# Refining a Nanobody Against an Odorant-Binding Protein, One Step at a Time

The target is general odorant-binding protein 83a from the beetle genus *Agrilus*; proteins of this family are small carriers that bind odor molecules in insects. The binder is a nanobody, a single antibody domain that usually grips its target through three loops, CDR1, CDR2 and CDR3. Residues in both chains are numbered sequentially from the first one shown, not by an antibody scheme.

Target sequence: MTTVTYFVAAVLLFCYYTNTNALLENYPPPEVLEYLKPYHTICTEKIGVSDDEVKNYKIEDNSEKMMCYMRCLGLESKWLTPDNKLQIDYIMETRLDSIADLVKNIVDNCKDVPDGTHECEKAYNLHKCAAKIEPERWFLP

Starting nanobody: EVQLVESGGGLVQAGESLRLSCAASGSTSNIVKMGWYRQPPGKQREGVAAILPNGFKTYAESVKGRFAISKANAKNTVYLQMNSLRPEDTAVYYCKVFHDGTSYWGQGTQVTVSS

Computed backbone of the complex, before any changes:
Amino acid sequence: MTTVTYFVAAVLLFCYYTNTNALLENYPPPEVLEYLKPYHTICTEKIGVSDDEVKNYKIEDNSEKMMCYMRCLGLESKWLTPDNKLQIDYIMETRLDSIADLVKNIVDNCKDVPDGTHECEKAYNLHKCAAKIEPERWFLP
Amino acid sequence: EVQLVESGGGLVQAGESLRLSCAASGSTSNIVKMGWYRQPPGKQREGVAAILPNGFKTYAESVKGRFAISKANAKNTVYLQMNSLRPEDTAVYYCKVFHDGTSYWGQGTQVTVSS
Repeated sequence: MTTVTYFVAAVLLFCYYTNTNALLENYPPPEVLEYLKPYHTICTEKIGVSDDEVKNYKIEDNSEKMMCYMRCLGLESKWLTPDNKLQIDYIMETRLDSIADLVKNIVDNCKDVPDGTHECEKAYNLHKCAAKIEPERWFLP
Repeated sequence: EVQLVESGGGLVQAGESLRLSCAASGSTSNIVKMGWYRQPPGKQREGVAAILPNGFKTYAESVKGRFAISKANAKNTVYLQMNSLRPEDTAVYYCKVFHDGTSYWGQGTQVTVSS
């Protein structure tokens, strides 16, 4: 076993894929994960979700816990208001340039998802729509 | 309302440094984003550096490693440390603040880098 082969495998499979569920290699950009990390940290703690649950998350899982994790991310970033409104101007101003086209595509196509009946359901519906619109770039932070 | 005052511009030679300051006054609670833009001669205004919510710092590719943005929260002041200046950094530099859904701009300060 060579040091290069082990290191590449660890980086591609262990470090980057274990921290995100995005399908596209090298996605999301590392700066995006750094920017979102404080929200990930707060919301995994508040909701009681493990890093492994986030890493292994599949969008078909509509459990209340995972829906409310998503809502927590929206609330902590202020991209979502407590009454479940997307703050579109705030989103456009605070998004990173490296994912600006991703964020715009998601907002343009997903801003009108239904509120649902549970308070956390709109956040899930937003992520579900995002995963449909951007199946290779979407990730759960 | 937010008022912005930039300072620290001037004429320098390539390789030298400048530090820009932008002091925000008025209704400054809950400032969301503070940053610097520049307008080179005959070109459109472009982003240079910003401090985003939660303190995350972002930079244009052309200035990464040479410029550093910082903030003194007690003073509502953002700084841009510009090292290893190049003639292509010549521009009017503008401070921008995003507060309460509105963007506010300073009057601009000239930076000229001679070869």

The site on the target combines helix residues (E31, E34, Y35, P38, Y39, D89, Y90, E93 and T94) with a short loop stretch (R95, L96 and D97). Two features stand out: many acidic side chains, and several tyrosines offering flat, partly greasy surfaces.

The starting nanobody meets both. In CDR1, V32 rests against the target's Y90, while K33 forms a salt bridge with E93 and hydrogen-bonds to its backbone. In CDR2, L52 lies on Y35, P53 touches T94, and N54 hydrogen-bonds to Y39 and to the backbone of Y35. F56 is the broadest contact, covering E31, E34, Y35 and L96. In CDR3, K96 forms a second salt bridge with E93, and F98 sits against Y90 and E93.

Everything below is computed: a model's estimate, not a laboratory assay, supplies the structures and decides each outcome. Each step changes one or two residues of the current baseline, and a substitution is carried forward only if the prediction improves.

## 1. F56Y + F98I

This step changes two aromatic residues, one in CDR2 and one in CDR3. Computed binding goes down sharply, and the baseline stays as it is.

Y56 keeps every contact F56 had and adds a hydrogen bond to the target's E34. I98 keeps its contact with E93 but loses Y90. Elsewhere, K33 and K96 both lose their salt bridges with E93, and N54 loses its hydrogen bond to Y39. The lost aromatic ring at 98 may matter, since a flat ring suits a tyrosine better than a branched chain does, but the pair cannot be separated here.

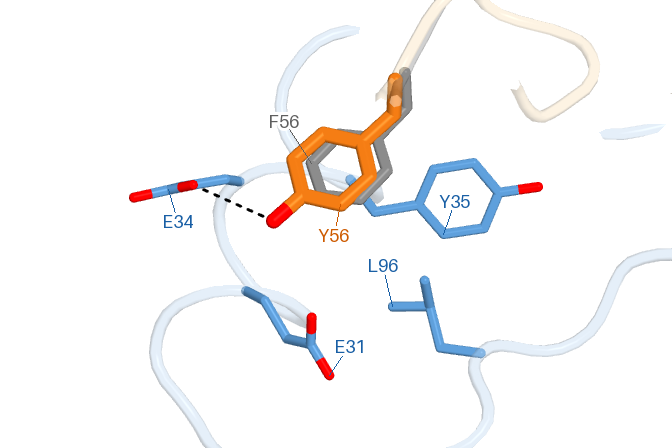
Close-up of F56Y, with the old side chain in gray, the new one in orange and the target's E31, E34, Y35 and L96 in blue. Throughout, dashed lines are the polar contacts of just the one model drawn; a bond that most other predictions lack is treated as absent in the text.

## 2. N54P + F56L

Both substitutions fall in CDR2. Together they are predicted to destabilize the complex by a large margin, so neither is kept.

In the baseline, N54 hydrogen-bonds to Y39 and to the backbone of Y35, and F56 spreads over E31, E34, Y35 and L96. The variant's own placement is too uncertain to say which contacts survive. One plausible reason is that proline's side chain cannot form the hydrogen bonds asparagine makes, though the smaller leucine at 56 may contribute as much.

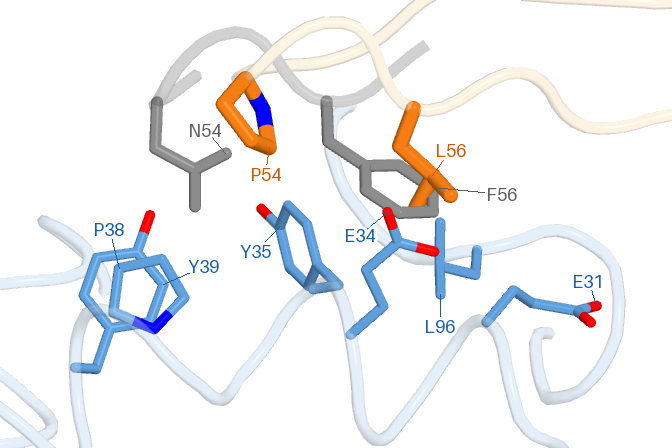
Close-up of N54P and F56L beside the target's E31, E34, Y35, P38, Y39 and L96.

## 3. K33F + F56I

Here a CDR1 lysine becomes aromatic while a CDR2 aromatic becomes aliphatic. Computed binding drops steeply, and the baseline is unchanged.

K33 is the residue that pairs with the target's E93 by charge and by hydrogen bond, and F56 is the wide contact over E31, E34, Y35 and L96. The model does not settle on a reliable arrangement for either replacement. Phenylalanine has no charge to offer E93, which probably hurts, but the share owed to F56I is unknown.

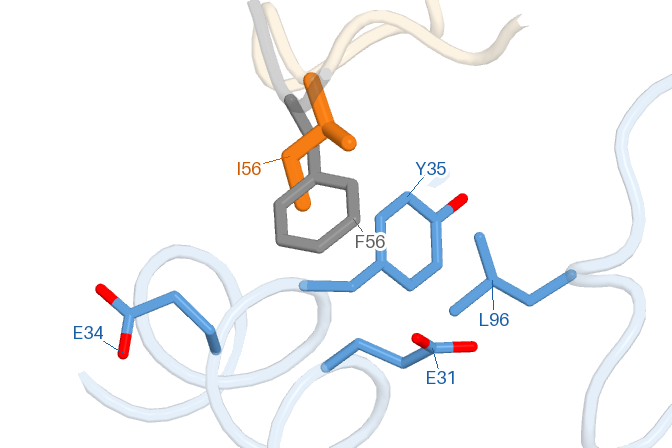
Close-up of F56I beside the target's E31, E34, Y35 and L96.

## 4. F98V

This step tests CDR3 position 98 alone. Computed binding goes down, clearly but less drastically than in the steps so far, and F98 stays.

V98 still touches the target's E93 but no longer reaches Y90. S103 gains a hydrogen bond to E93, while K33 loses its salt bridge with the same residue. The likeliest reason is that valine is too small, and lacks the ring, to cover Y90 as phenylalanine does.

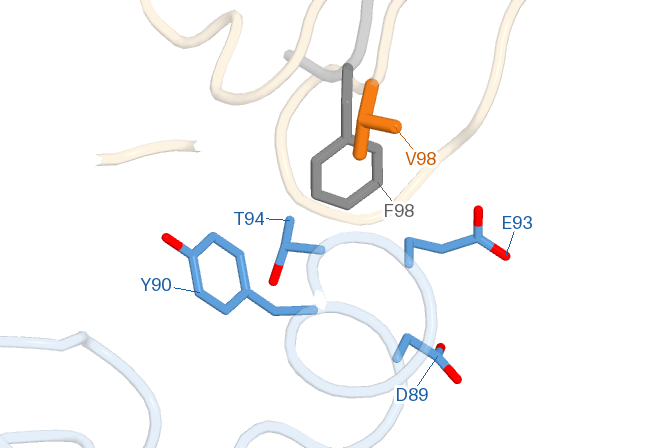
Close-up of F98V beside the target's D89, Y90, E93 and T94.

## 5. P53G

A CDR2 proline becomes glycine. The change is predicted to destabilize the complex strongly, and P53 remains in the baseline.

P53 makes a single modest contact, against the target's T94, so the size of the loss is more than that contact alone would suggest. The variant's interface cannot be read with confidence. Glycine has no side chain and is far more flexible than proline, so the loop may lose its shape as well as its touch on T94.

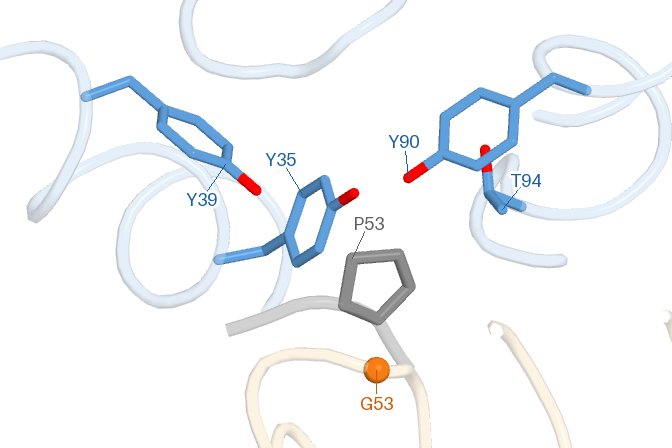
Close-up of P53G beside the target's Y35, Y39, Y90 and T94.

## 6. K33E + F98N

This pair reverses the charge at 33 and replaces the ring at 98 with a small polar group. Computed binding falls a long way, and the baseline holds.

Both residues work around the target's E93: K33 by salt bridge and hydrogen bond, F98 by contact that also takes in Y90. No dependable new contacts are predicted. Placing a glutamate where a lysine faced E93 should turn attraction into repulsion, a reasonable partial explanation, although F98N changes at the same time.

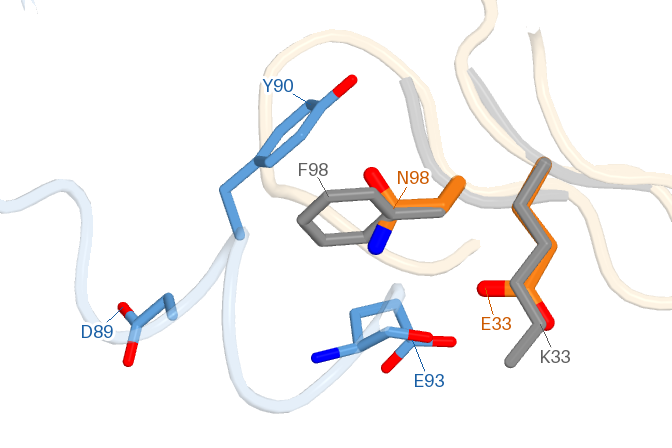
Close-up of K33E and F98N, laid onto the earlier design's pose, beside the target's D89, Y90 and E93.

## 7. L52K

In CDR2, a greasy leucine becomes a charged lysine. The model expects a large loss of binding, so L52 is retained.

L52 lies against the target's Y35. What K52 does instead is unclear, because the predicted pose is not trustworthy. The target is rich in acids, so a positive charge might look welcome, but this spot makes a nonpolar contact, and burying a charge there is probably costly.

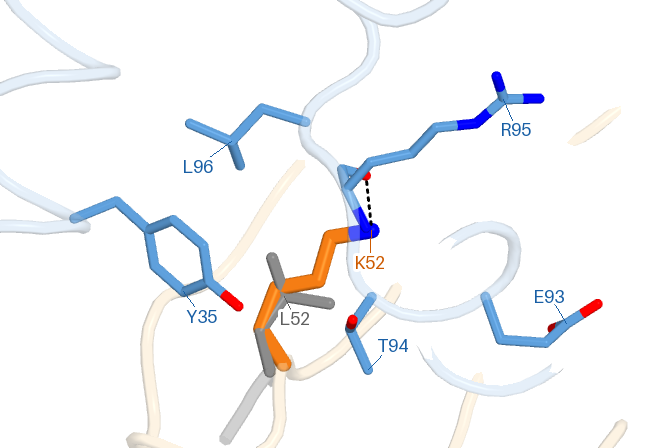
Close-up of L52K beside the target's Y35, E93, T94, R95 and L96.

## 8. T58D + S103N

One substitution is in CDR2 and the other in CDR3. Computed binding goes up, and both join the baseline.

Before the change, T58 only grazes the target's L96 and S103 only grazes E93. Afterward, D58 rests on L96 and D97 and hydrogen-bonds to the backbone of D97, while N103 hydrogen-bonds to E93. These new polar contacts probably account for the gain, but the step does not show how it divides between them.

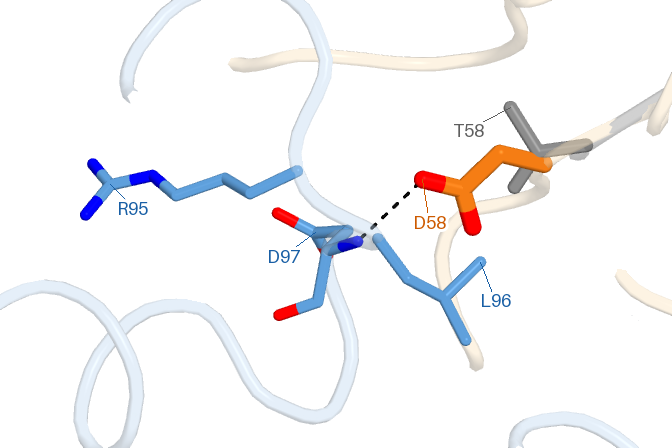
Close-up of T58D beside the target's R95, L96 and D97.

## 9. F98Y

Position 98 in CDR3 is changed again, this time from one aromatic residue to another. The substitution is predicted to stabilize the complex, and Y98 enters the baseline alongside D58 and N103.

Y98 touches the same two target residues as F98 did, Y90 and E93. Elsewhere, D58 now lies near the target's E31, an unfavorable meeting of like charges that does not cancel the gain. The contacts themselves explain little; tyrosine keeps the ring and adds a polar hydroxyl, which may suit this partly polar spot.

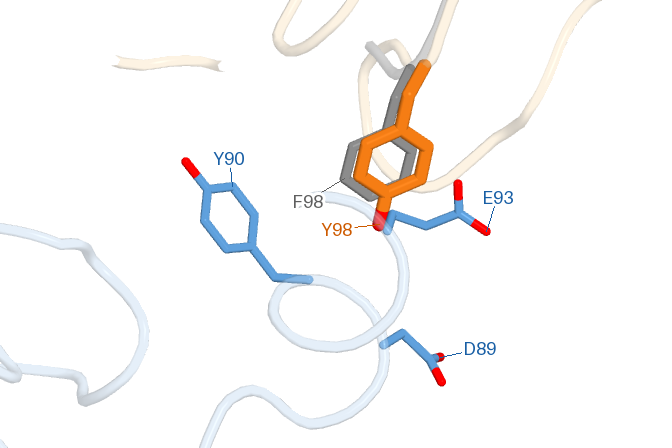
Close-up of F98Y beside the target's D89, Y90 and E93.

## 10. K33L + N54D

This pair removes a positive charge from CDR1 and adds a negative one to CDR2. Computed binding plunges, and neither change is kept.

In the current baseline, K33 hydrogen-bonds to the backbone of the target's E93. N54 bonds to Y39 and to the backbone of Y35, and rests on both tyrosines. The variant yields no pose firm enough to interpret. Leucine can neither hydrogen-bond through its side chain nor offer a charge to E93, which probably costs something, but N54D is not isolated.

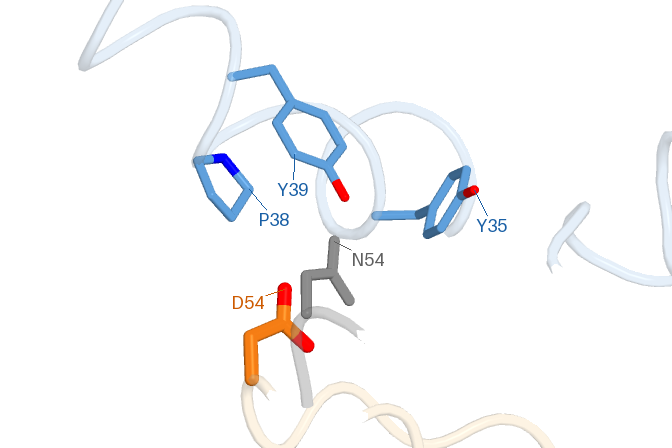
Close-up of N54D, laid onto the earlier design's pose, beside the target's Y35, P38 and Y39.

## 11. H99M

A CDR3 histidine becomes methionine. Computed binding holds level, and the baseline keeps H99.

Neither side chain makes a lasting contact with the target. That fits the result: a residue that is not touching the partner can often change without much consequence.

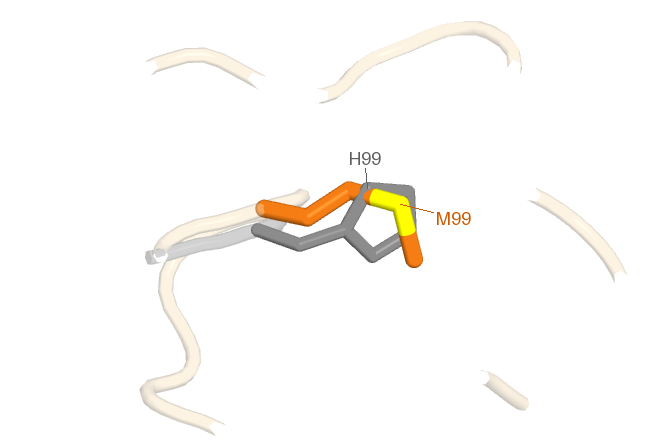
Close-up of H99M, with no target residue near enough to be drawn.

## 12. D58E

The aspartate in CDR2 is lengthened to glutamate, with its charge unchanged. Computed binding goes down, and D58 stays.

E58 still rests on the target's L96 and still hydrogen-bonds to the backbone of D97. It even escapes the closeness to E31 that troubled D58. The listed contacts therefore do not explain the loss; perhaps the longer, more flexible side chain is costlier to hold in place.

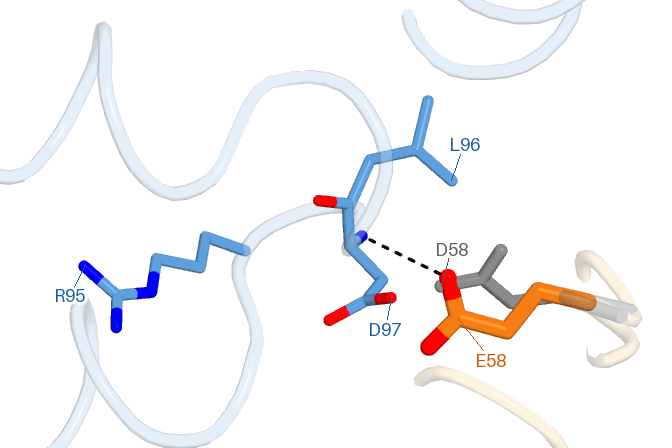
Close-up of D58E beside the target's R95, L96 and D97.

## 13. N54D + D58T

Both substitutions are in CDR2, and the second restores the starting residue at 58. The pair is predicted to destabilize the complex badly, and the baseline is unmoved.

N54 contributes its hydrogen bonds to Y39 and the backbone of Y35, and D58 its bond to the backbone of D97. The variant's contacts are too poorly defined to compare. T58 was part of a well-defined starting interface, so N54D is the more suspect change, perhaps because it adds negative charge to an acidic site, but this remains unproven.

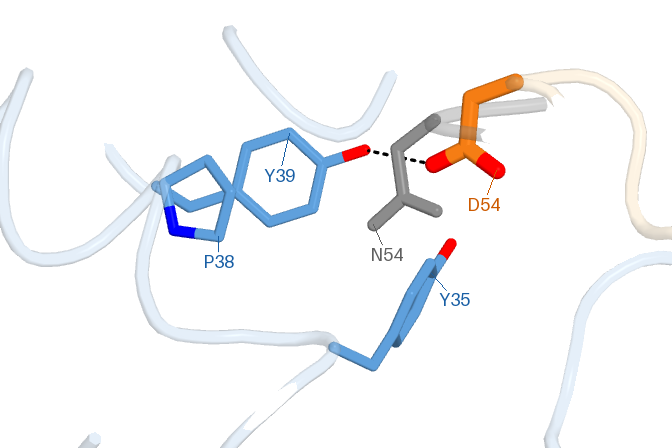
Close-up of N54D beside the target's Y35, P38 and Y39.

## 14. G55D + K57P

These CDR2 positions flank F56, and neither side chain has a lasting contact with the target. Computed binding goes up, and both substitutions are carried forward.

D55 and P57 make no steady contact either, so any benefit must be indirect. K33 regains its salt bridge and packing with the target's E93, and L52 now reaches T94. In exchange, N54 loses its hydrogen bond to the backbone of Y35 and its packing on Y39. Both changes replace a more flexible residue with a less flexible one, so a steadier loop is a possible reason.

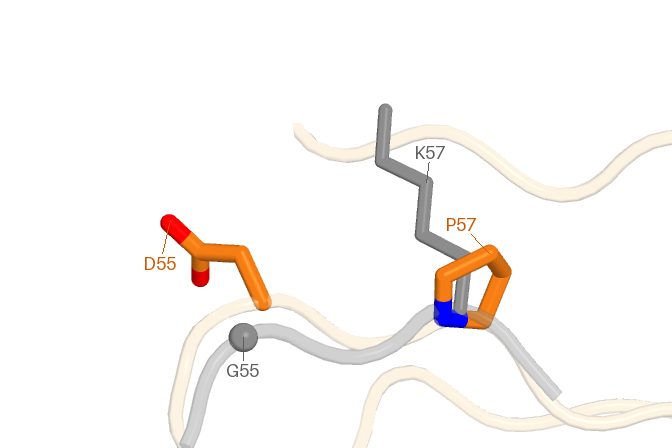
Close-up of G55D and K57P, with no target residue near enough to be drawn.

## 15. F56L + Y98L

Two aromatic residues become leucine, one in CDR2 and one in CDR3. Computed binding collapses, and both rings stay in the baseline.

F56 covers the target's E31, E34, Y35 and L96, while Y98 covers Y90 and E93. The leucine variant gives no reliable picture of what replaces those contacts. Leucine is greasy but smaller and not flat, so it probably covers the tyrosines less well, though the loss cannot be divided between the two sites.

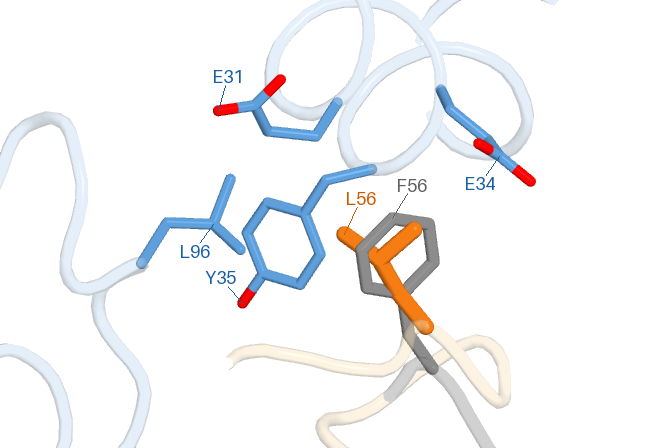
Close-up of F56L beside the target's E31, E34, Y35 and L96.

## 16. N54R

A compact polar residue in CDR2 becomes a long, positively charged one. Computed binding barely moves, and N54 remains.

N54 now makes one hydrogen bond, to the target's Y39. R54 keeps that bond, adds another to the backbone of Y35, and rests on Y35, P38 and Y39. More contacts bring no predicted advantage here, possibly because fixing a long, flexible arginine in place offsets what it gains.

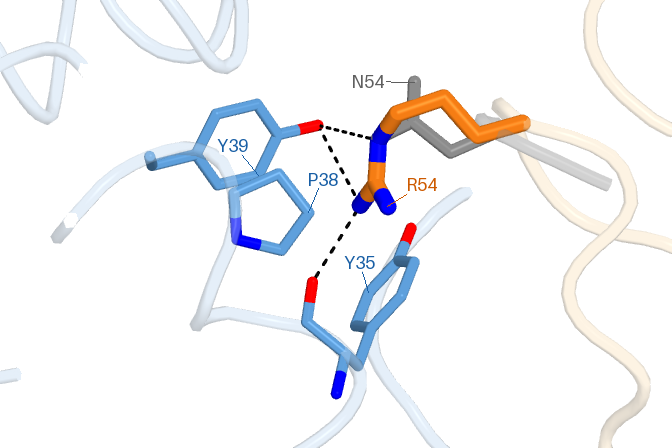
Close-up of N54R beside the target's Y35, P38 and Y39.

## 17. P53W

The CDR2 proline is replaced by the largest natural side chain. The complex is predicted to be strongly destabilized, so P53 stays.

W53 gives up the contact with the target's T94 and forms a hydrogen bond to Y90 instead. The cost appears around it: K33 loses its packing and salt bridge with E93, and L52 loses T94. Tryptophan is probably too bulky for this place and pushes its neighbors out of position.

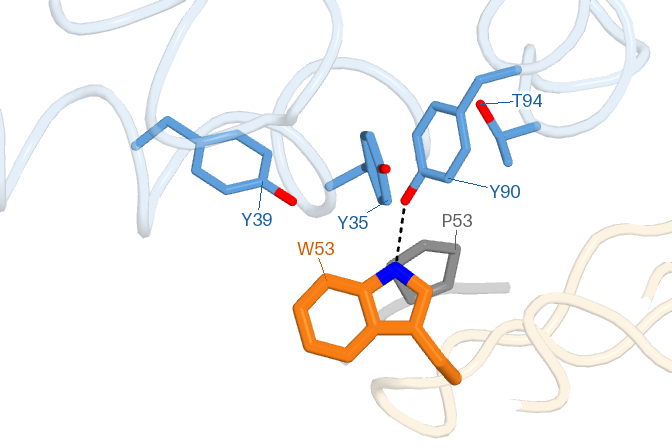
Close-up of P53W beside the target's Y35, Y39, Y90 and T94.

## 18. L52M + P53T

Two neighboring CDR2 residues change together. Computed binding goes down, and the baseline keeps L52 and P53.

M52 holds on to the target's Y35 and T94 and adds L96. T53 trades its contact with T94 for a hydrogen bond to Y35, and N54 loses its hydrogen bond to Y39. Methionine's contacts look at least as good as leucine's, so losing proline's rigidity may be the problem, but the pair leaves that open.

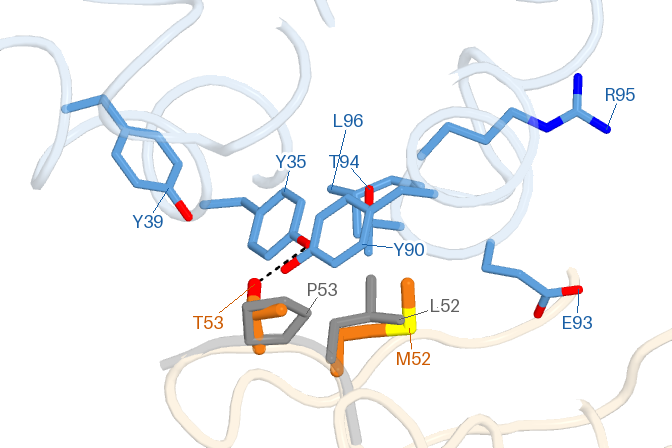
Close-up of L52M and P53T beside the target's Y35, Y39, Y90, E93, T94, R95 and L96.

## The final design

The best design is the baseline reached with G55D + K57P. It differs from the starting nanobody by T58D, S103N, F98Y, G55D and K57P, and its computed binding is far better than the start's.

Final nanobody: EVQLVESGGGLVQAGESLRLSCAASGSTSNIVKMGWYRQPPGKQREGVAAILPNDFPDYAESVKGRFAISKANAKNTVYLQMNSLRPEDTAVYYCKVYHDGTNYWGQGTQVTVSS

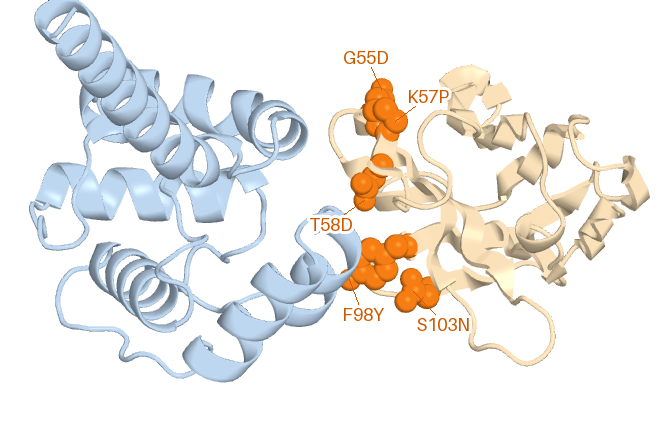
The whole final complex, with the target in pale blue, the binder in pale orange and the side chains that differ from the start as orange spheres.

## What this target wants from a binder

The predictions favor a binder that answers the target's acids with well-placed positive charge and its tyrosines with flat or greasy surfaces. E93 is the center of the polar contacts. In the final model, K33 and K96 both form salt bridges with it, and N103 adds a hydrogen bond. Every replacement of K33, whether aromatic, acidic or aliphatic, comes with a large predicted loss, though always beside a second change. K96 is never varied, so its importance is inferred from its contacts alone. The same holds for V32, which rests on Y90, and for the framework residue K64, which forms a salt bridge with E31.

Position 98 favors an aromatic ring against Y90 and E93. Tyrosine does better than phenylalanine, and valine alone does worse; isoleucine, asparagine and leucine appear only in losing pairs. Position 56 also seems to want its broad phenylalanine over E31, E34, Y35 and L96, but its replacements were never tested alone.

In CDR2, position 52 calls for a nonpolar side chain on Y35, and lysine is a poor choice. Position 53 favors proline: both glycine and tryptophan are costly, so neither more freedom nor more bulk helps. Position 54 accepts asparagine or arginine about equally, while aspartate and proline are best avoided, with the caution that both were seen only in pairs. At 58, aspartate is preferred to the longer glutamate, which shows that matching charge and contacts is not enough.

Finally, residues that never touch the target can still matter, as the changes at 55 and 57 suggest, or hardly matter, as at 99. A longer list of contacts is not a promise of tighter predicted binding; the predictions favor side chains that fit while leaving their neighbors in place.